Researcher: The target is the nucleotidyl transferase AbiEii toxin of a type IV toxin-antitoxin system from Bacteroidota.

Target sequence: MPTFNVEVVVPTRTIIEKVLLLHEEFSKPIENIRTDRLTRHFYDIDKIMDSEFGEQAIVDDDLFTNIVEQRQKVKPLRGIDYSNHKKGKLSILPPEVVFERWAEDYKTMQEHMIIGNSLSWNDLLNRLKEIENKFNKI

Starting minibinder: DEFFKELLKKVYKVVKEAAKLIEKKGASKKDKIKLELINIQFYDLMLDLLDEIAEVKEDSPEAKELREKQEEIAAKYKRRVRRLIKKVKKQ

The two are predicted to dock like this:
Amino acid sequence: MPTFNVEVVVPTRTIIEKVLLLHEEFSKPIENIRTDRLTRHFYDIDKIMDSEFGEQAIVDDDLFTNIVEQRQKVKPLRGIDYSNHKKGKLSILPPEVVFERWAEDYKTMQEHMIIGNSLSWNDLLNRLKEIENKFNKI
Amino acid sequence: DEFFKELLKKVYKVVKEAAKLIEKKGASKKDKIKLELINIQFYDLMLDLLDEIAEVKEDSPEAKELREKQEEIAAKYKRRVRRLIKKVKKQ
């Protein structure tokens, strides 16, 4: 397992990986969707999208494909339909039945893990919908 | 997790100092995103370790080893943030 060292984090790869992680989570049966400690990923995606790396990630289809292939090889998840790991088919917002629990997790994350200003839950969701649309080319 | 929350308190001052310095100096978008990437790497590793800790018995040798990894990661994170502070101050 890699430890925290001084390696360079590639922002375009980071945002794509987080988008896919959320898509995978929300593709699970409703009863299996995790409702704790994942809202940090929404925050992280928003911050990277505010940079030049957001647009680079949106247009880099080769990187997207490479990451999907790597995720299938390294840690294939049973019950996940990888045919939906494509631009145009991503779903990265929480379904209605878990929505309130995700909102509560975000409040906890704001209190304990974010230093400084952060978007309201509604503004964050609007931002994530905008980002979802960009990856889905709407 | 109370251990993770206490660990965050230990790094809080240096991270807050970095954020204020970057804002005050009118730092480039590159410095702002660099701090965010350092934070992202830290939190990704810590949240993964919290998941591993949840899989093992509390107070076990395995849990102690995972908590030691959290402390090592927090120390490296503080050093990385301090290097960013020094770089921004020289601009």

Modeller: All structures and binding effects here are computed predictions, not measurements.

Researcher: Which way does mutating the binder's aspartate 44 to serine shift affinity?

Modeller: Downward; predicted affinity drops. On helix 2, the binder's Asp44 forms a salt bridge with target Lys18, despite lying near the target's own Asp44. Serine hydrogen-bonds to Lys18 instead, but the binder shifts and loses contacts elsewhere. The charge pairing probably outweighs the nearby repulsion.

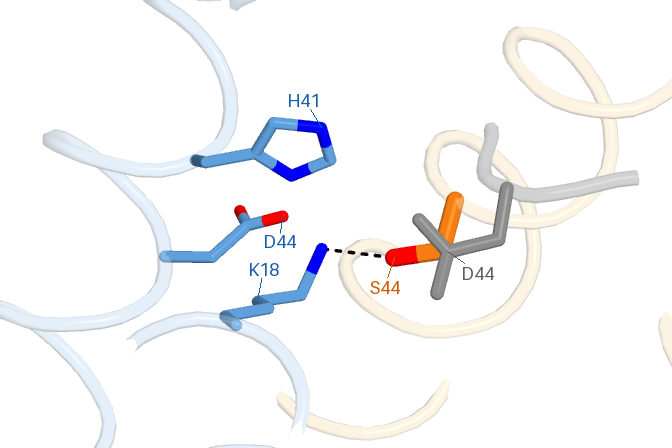
Binder aspartate 44 (gray) to serine (orange), with target Lys18, His41 and Asp44 in blue. Dashes in these pictures mark polar contacts in a single prediction; the text goes by what most predictions agree on, which may be fewer bonds.

Researcher: Does glutamate 52 to leucine strengthen or weaken the complex?

Modeller: It is predicted to weaken it greatly. Glu52, on binder helix 2, has no steady target contact, yet the mutant cannot be placed reliably on the target. The contacts don't explain this.

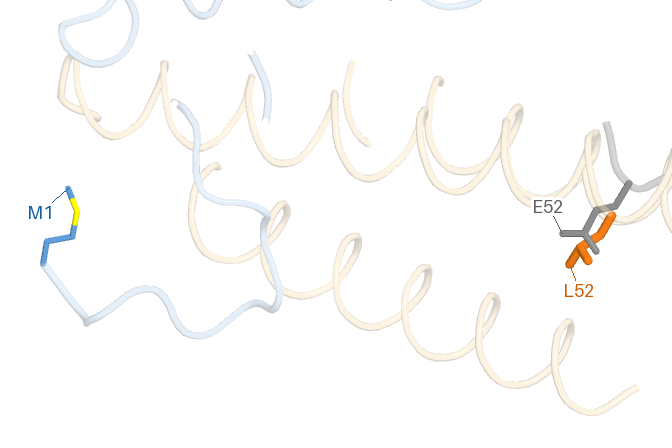
Glutamate 52 to leucine, with target Met1.

Researcher: Is aspartate 44 to histidine an improvement or a regression?

Modeller: A large predicted regression. No dependable binding arrangement emerges. Like serine, histidine lacks the negative charge that pairs with target Lys18, and its bulkier ring may also fit poorly.

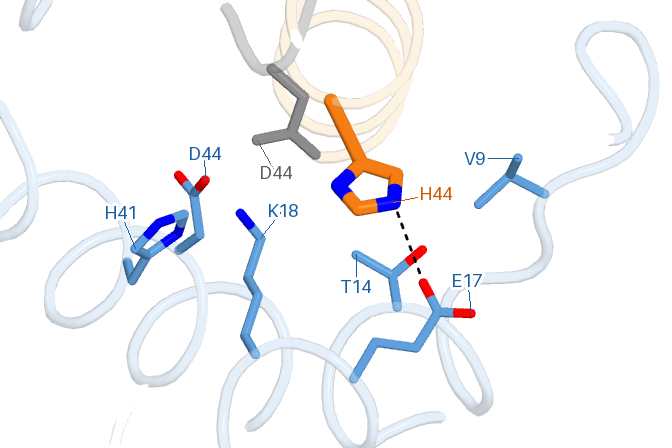
Aspartate 44 to histidine, with target residues including Lys18, His41 and Asp44.

Researcher: Where does isoleucine 33 to serine take affinity?

Modeller: Sharply downward, by prediction. Ile33, on binder helix 2, rests against target Ser51 and Phe53, whereas serine holds no steady contact. The binder moves, gaining a salt bridge to target Arg40 but losing contacts with target Met113. A small polar residue seems unable to anchor this spot.

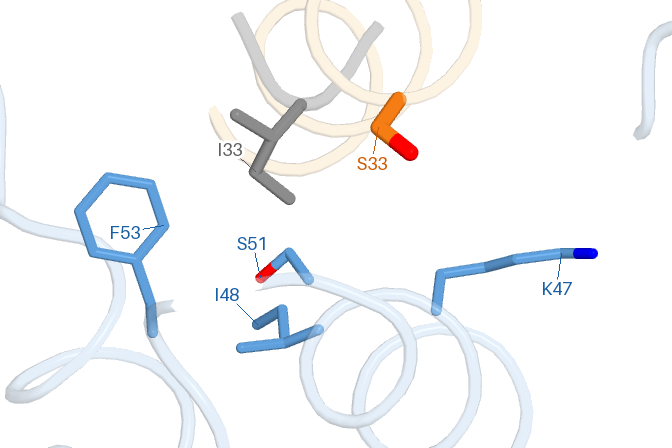
Isoleucine 33 to serine, with target Lys47, Ile48, Ser51 and Phe53.

Researcher: Does phenylalanine 4 to tryptophan tighten or loosen binding?

Modeller: Neither; modelled binding is about the same. Phe4, on binder helix 1, touches target Met113, and tryptophan gives up that contact, suggesting it is dispensable.

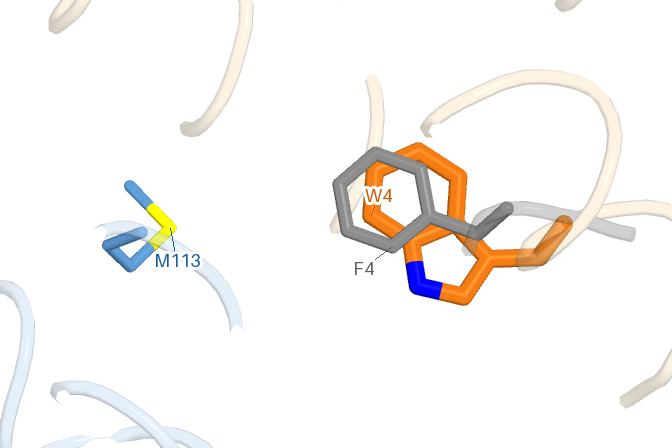
Phenylalanine 4 to tryptophan, with target Met113.

Researcher: How does isoleucine 33 to phenylalanine compare with the running best, still the starting design?

Modeller: It is a predicted improvement and becomes the running best. The ring keeps the contacts with target Ser51 and Phe53 and also reaches Pro11 and Ile48. It probably covers this largely nonpolar patch more fully.

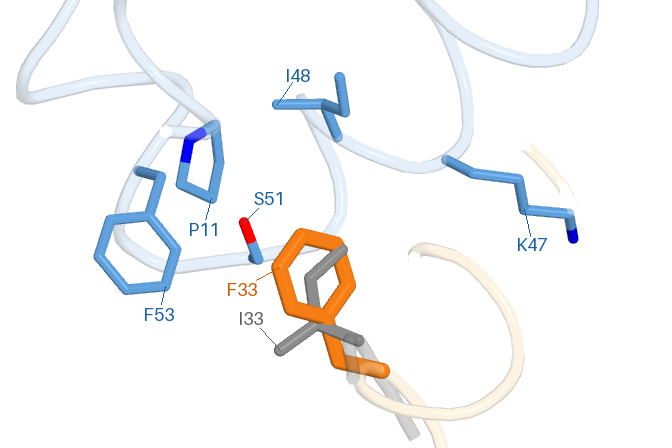
Isoleucine 33 to phenylalanine, with target Pro11, Lys47, Ile48, Ser51 and Phe53.

Researcher: With that carried forward, which way does phenylalanine 4 to leucine move affinity?

Modeller: Downward, the prediction says. Leucine loses the contact with target Met113, and binder Leu47 leaves target Arg40, although binder Tyr12 gains hydrogen bonds to the target backbone. Tryptophan lost the same Met113 contact harmlessly, so that loss alone is no explanation.

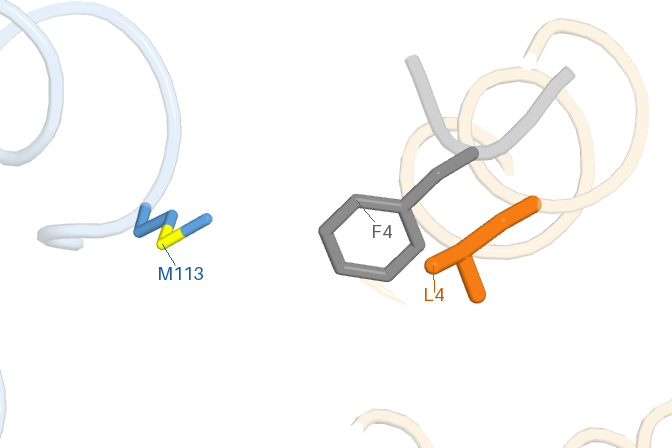
Phenylalanine 4 to leucine, with target Met113.

Researcher: Is the complex stronger or weaker after mutating binder tyrosine 43 to phenylalanine?

Modeller: Neither, as computed. This helix 2 ring still lies against target Arg40 and Met113, but without the hydroxyl it loses its hydrogen bond to the Met113 backbone. A new bond from binder Tyr12 to the backbone of target His112 may compensate. The running best keeps tyrosine.

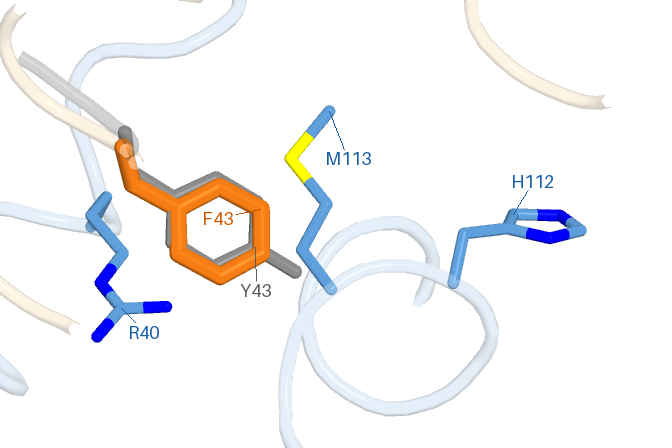
Tyrosine 43 to phenylalanine, with target Arg40, His112 and Met113.

Researcher: Is leucine 47 to tyrosine a step forward or back?

Modeller: Forward in predicted binding, and this mutant becomes the running best. On helix 2, tyrosine meets the same target residues as leucine: Arg37, Arg40 and Met113. Aromatic rings often suit arginine and methionine neighbours.

Meanwhile, binder Tyr12 settles against target His112 and Met113 and hydrogen-bonds to the Ile114 backbone, while binder Tyr43 and Leu50 lose contacts. The gain could come from the ring or from this rearrangement.

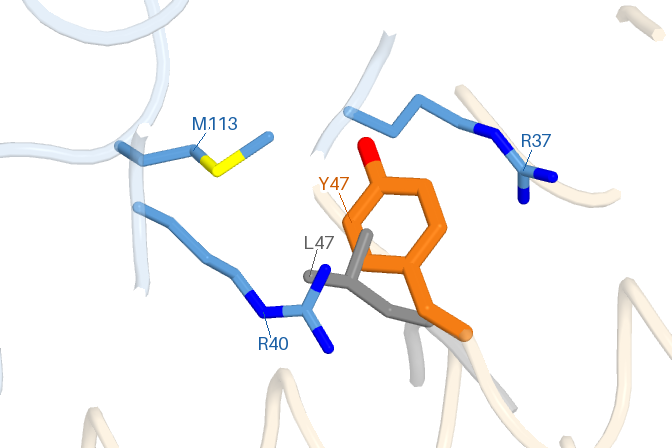
Leucine 47 to tyrosine, with target Arg37, Arg40 and Met113.

Researcher: Does affinity rise or fall with alanine 54 to glutamate?

Modeller: It is expected to stay level, so alanine remains. Ala54, on binder helix 2, has no steady partner, while glutamate forms a salt bridge with target Arg37. The cost of drawing charges out of water may cancel the benefit.

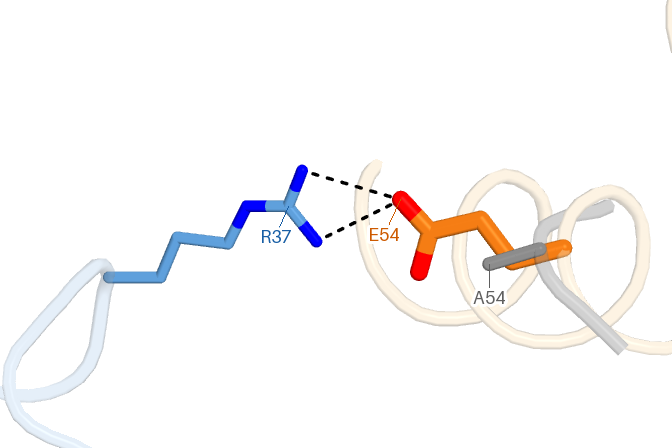
Alanine 54 to glutamate, with target Arg37.

Researcher: Does tyrosine 12 to arginine strengthen or weaken the complex?

Modeller: It weakens the modelled complex severely. From binder helix 1, Tyr12 lies against target His112, Met113 and Ile115 and hydrogen-bonds to the Ile114 backbone. Arginine keeps none of this. The binder shifts, and its Leu35, Glu36 and Asn39 lose their hold on the same stretch, suggesting that the ring anchors that region.

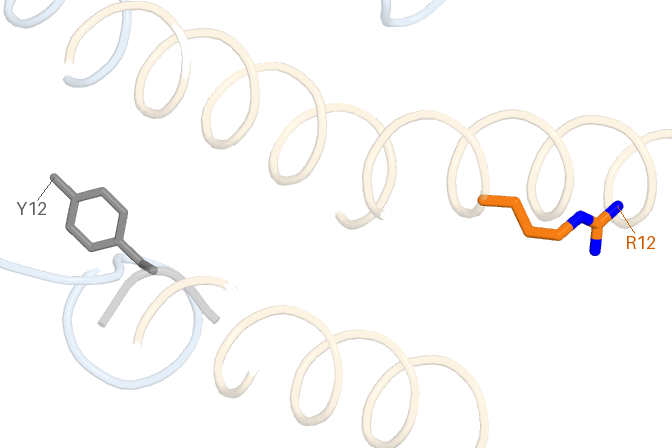
Tyrosine 12 to arginine, with the old binder overlaid on the new pose and no target residue close enough to draw.

Researcher: Is asparagine 39 to histidine better or worse than the running best?

Modeller: Worse in predicted binding. Asn39, on binder helix 2, hydrogen-bonds to the backbone of target Met113, whereas histidine only grazes Met113 and Ile115. Its ring probably cannot reproduce the amide's bonding geometry.

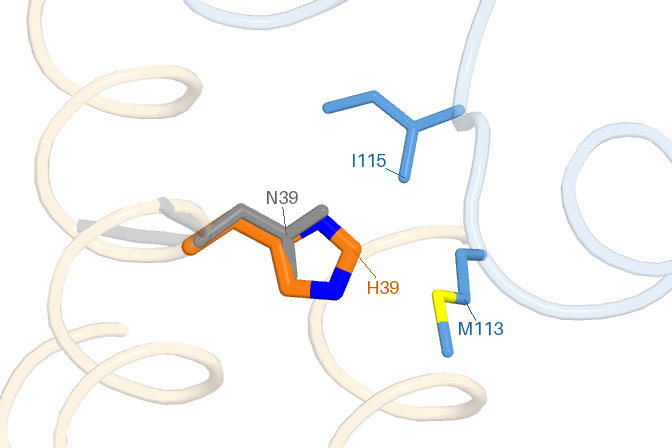
Asparagine 39 to histidine, with target Met113 and Ile115.

Researcher: In which direction does isoleucine 40 to valine send affinity?

Modeller: Downward, as computed. Ile40, on binder helix 2, sits against target Asp44 and Ile48. Valine, one carbon smaller, no longer reaches Ile48, and binder Phe33 loses target Pro11. The extra length appears to keep this nonpolar cluster snug.

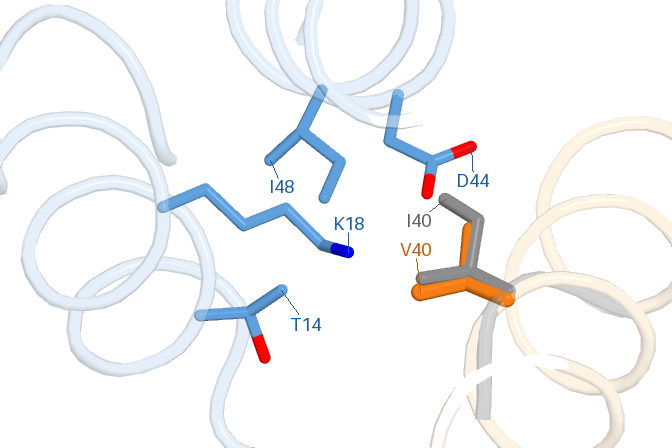
Isoleucine 40 to valine, with target Thr14, Lys18, Asp44 and Ile48.

Researcher: Does leucine 37 to methionine make binding tighter or looser?

Modeller: Neither, by prediction, so leucine stays. On binder helix 2, it touches target Pro11, and methionine adds target Thr14 and Ile48. Restraining the more flexible side chain may offset its wider reach.

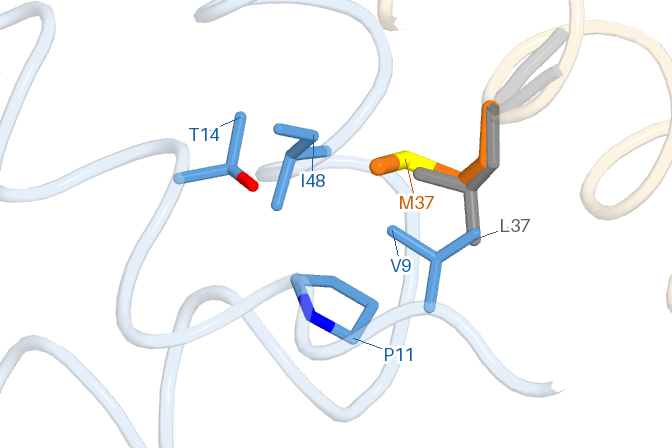
Leucine 37 to methionine, with target Val9, Pro11, Thr14 and Ile48.

Researcher: Is the lysine 69 to glutamine mutant an improvement or a regression?

Modeller: Neither; it is predicted to bind on par and is not kept. At this position on binder helix 3, neither residue steadily contacts the target.

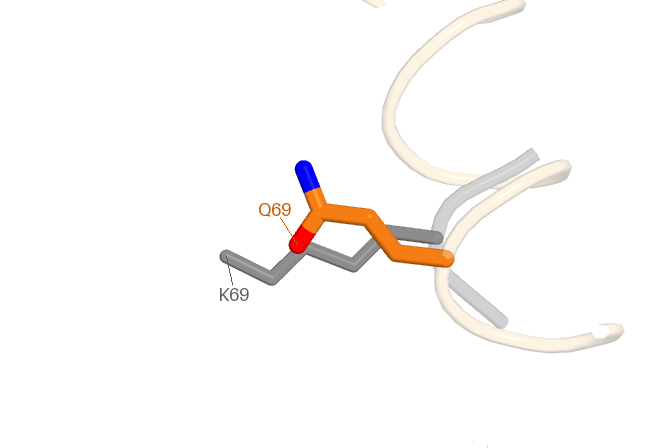
Lysine 69 to glutamine, with no target residue near enough to draw.

Researcher: How does affinity shift with phenylalanine 33 to methionine?

Modeller: It is expected to drop. The ring's contacts with target Pro11, Ile48, Ser51 and Phe53 give way to a light brush against Lys47 and Ser51. Being nonpolar seems insufficient to match a broad, rigid ring here.

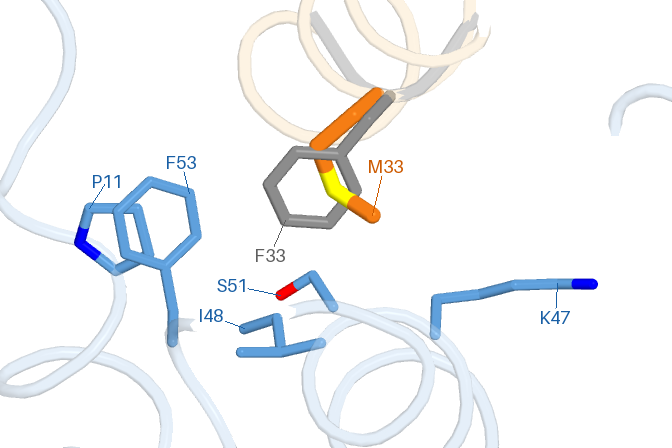
Phenylalanine 33 to methionine, with target Pro11, Lys47, Ile48, Ser51 and Phe53.

Researcher: Does alanine 19 to leucine strengthen or weaken binding?

Modeller: Neither in the prediction, so alanine is retained. Ala19, on binder helix 1, scarcely reaches target Ile115. Leucine makes fuller contact, and binder Lys16 joins in, but Ile115 is already well covered, which may leave little to gain.

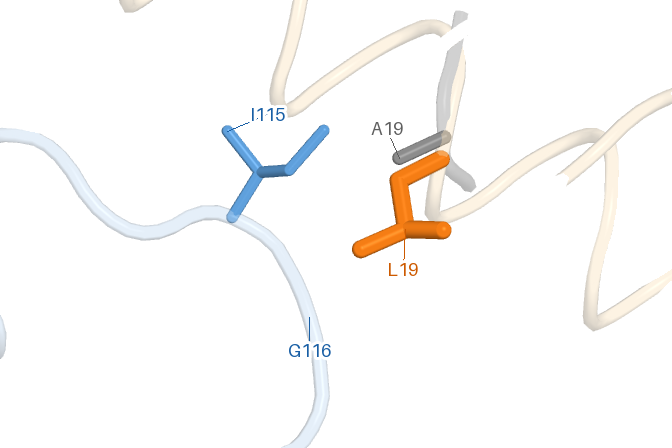
Alanine 19 to leucine, with target Ile115 and Gly116.

Researcher: Which design is best overall?

Modeller: The one combining isoleucine 33 to phenylalanine with leucine 47 to tyrosine. It is predicted to bind far better than the start, with a confidently modelled interface.

Its sequence: DEFFKELLKKVYKVVKEAAKLIEKKGASKKDKFKLELINIQFYDLMYDLLDEIAEVKEDSPEAKELREKQEEIAAKYKRRVRRLIKKVKKQ

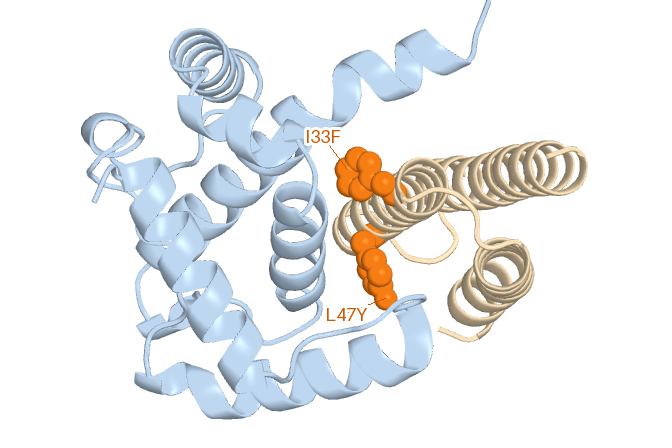
The final complex, with the target pale blue, the binder pale orange and the side chains that differ from the start as orange spheres.

Researcher: What does this target want from a binder?

Modeller: The predictions favor an interface carried by binder helix 2, supported by helix 1. The target patch around Pro11, Ile48 and Phe53 prefers a broad aromatic ring at binder position 33 and isoleucine's reach at 40. Target Lys18 and Arg40 suit a negative charge at binder 44, while target Arg37, Arg40 and Met113 suit tyrosine at binder 47. The target stretch from His112 to Ile115 favors the binder's Tyr12 and Asn39, both bonding to its backbone, and accepts either tyrosine or phenylalanine at binder 43.

On the binder, the predictions argue against serine or methionine at 33, shortening 40, removing the charge at 44, arginine at 12 and histidine at 39. Leucine at 4 or 52 also fares poorly, for unclear reasons. Extra contacts from 19, 37 or 54 bring no clear predicted gain, so preserving the aromatic anchors and their polar neighbours comes first.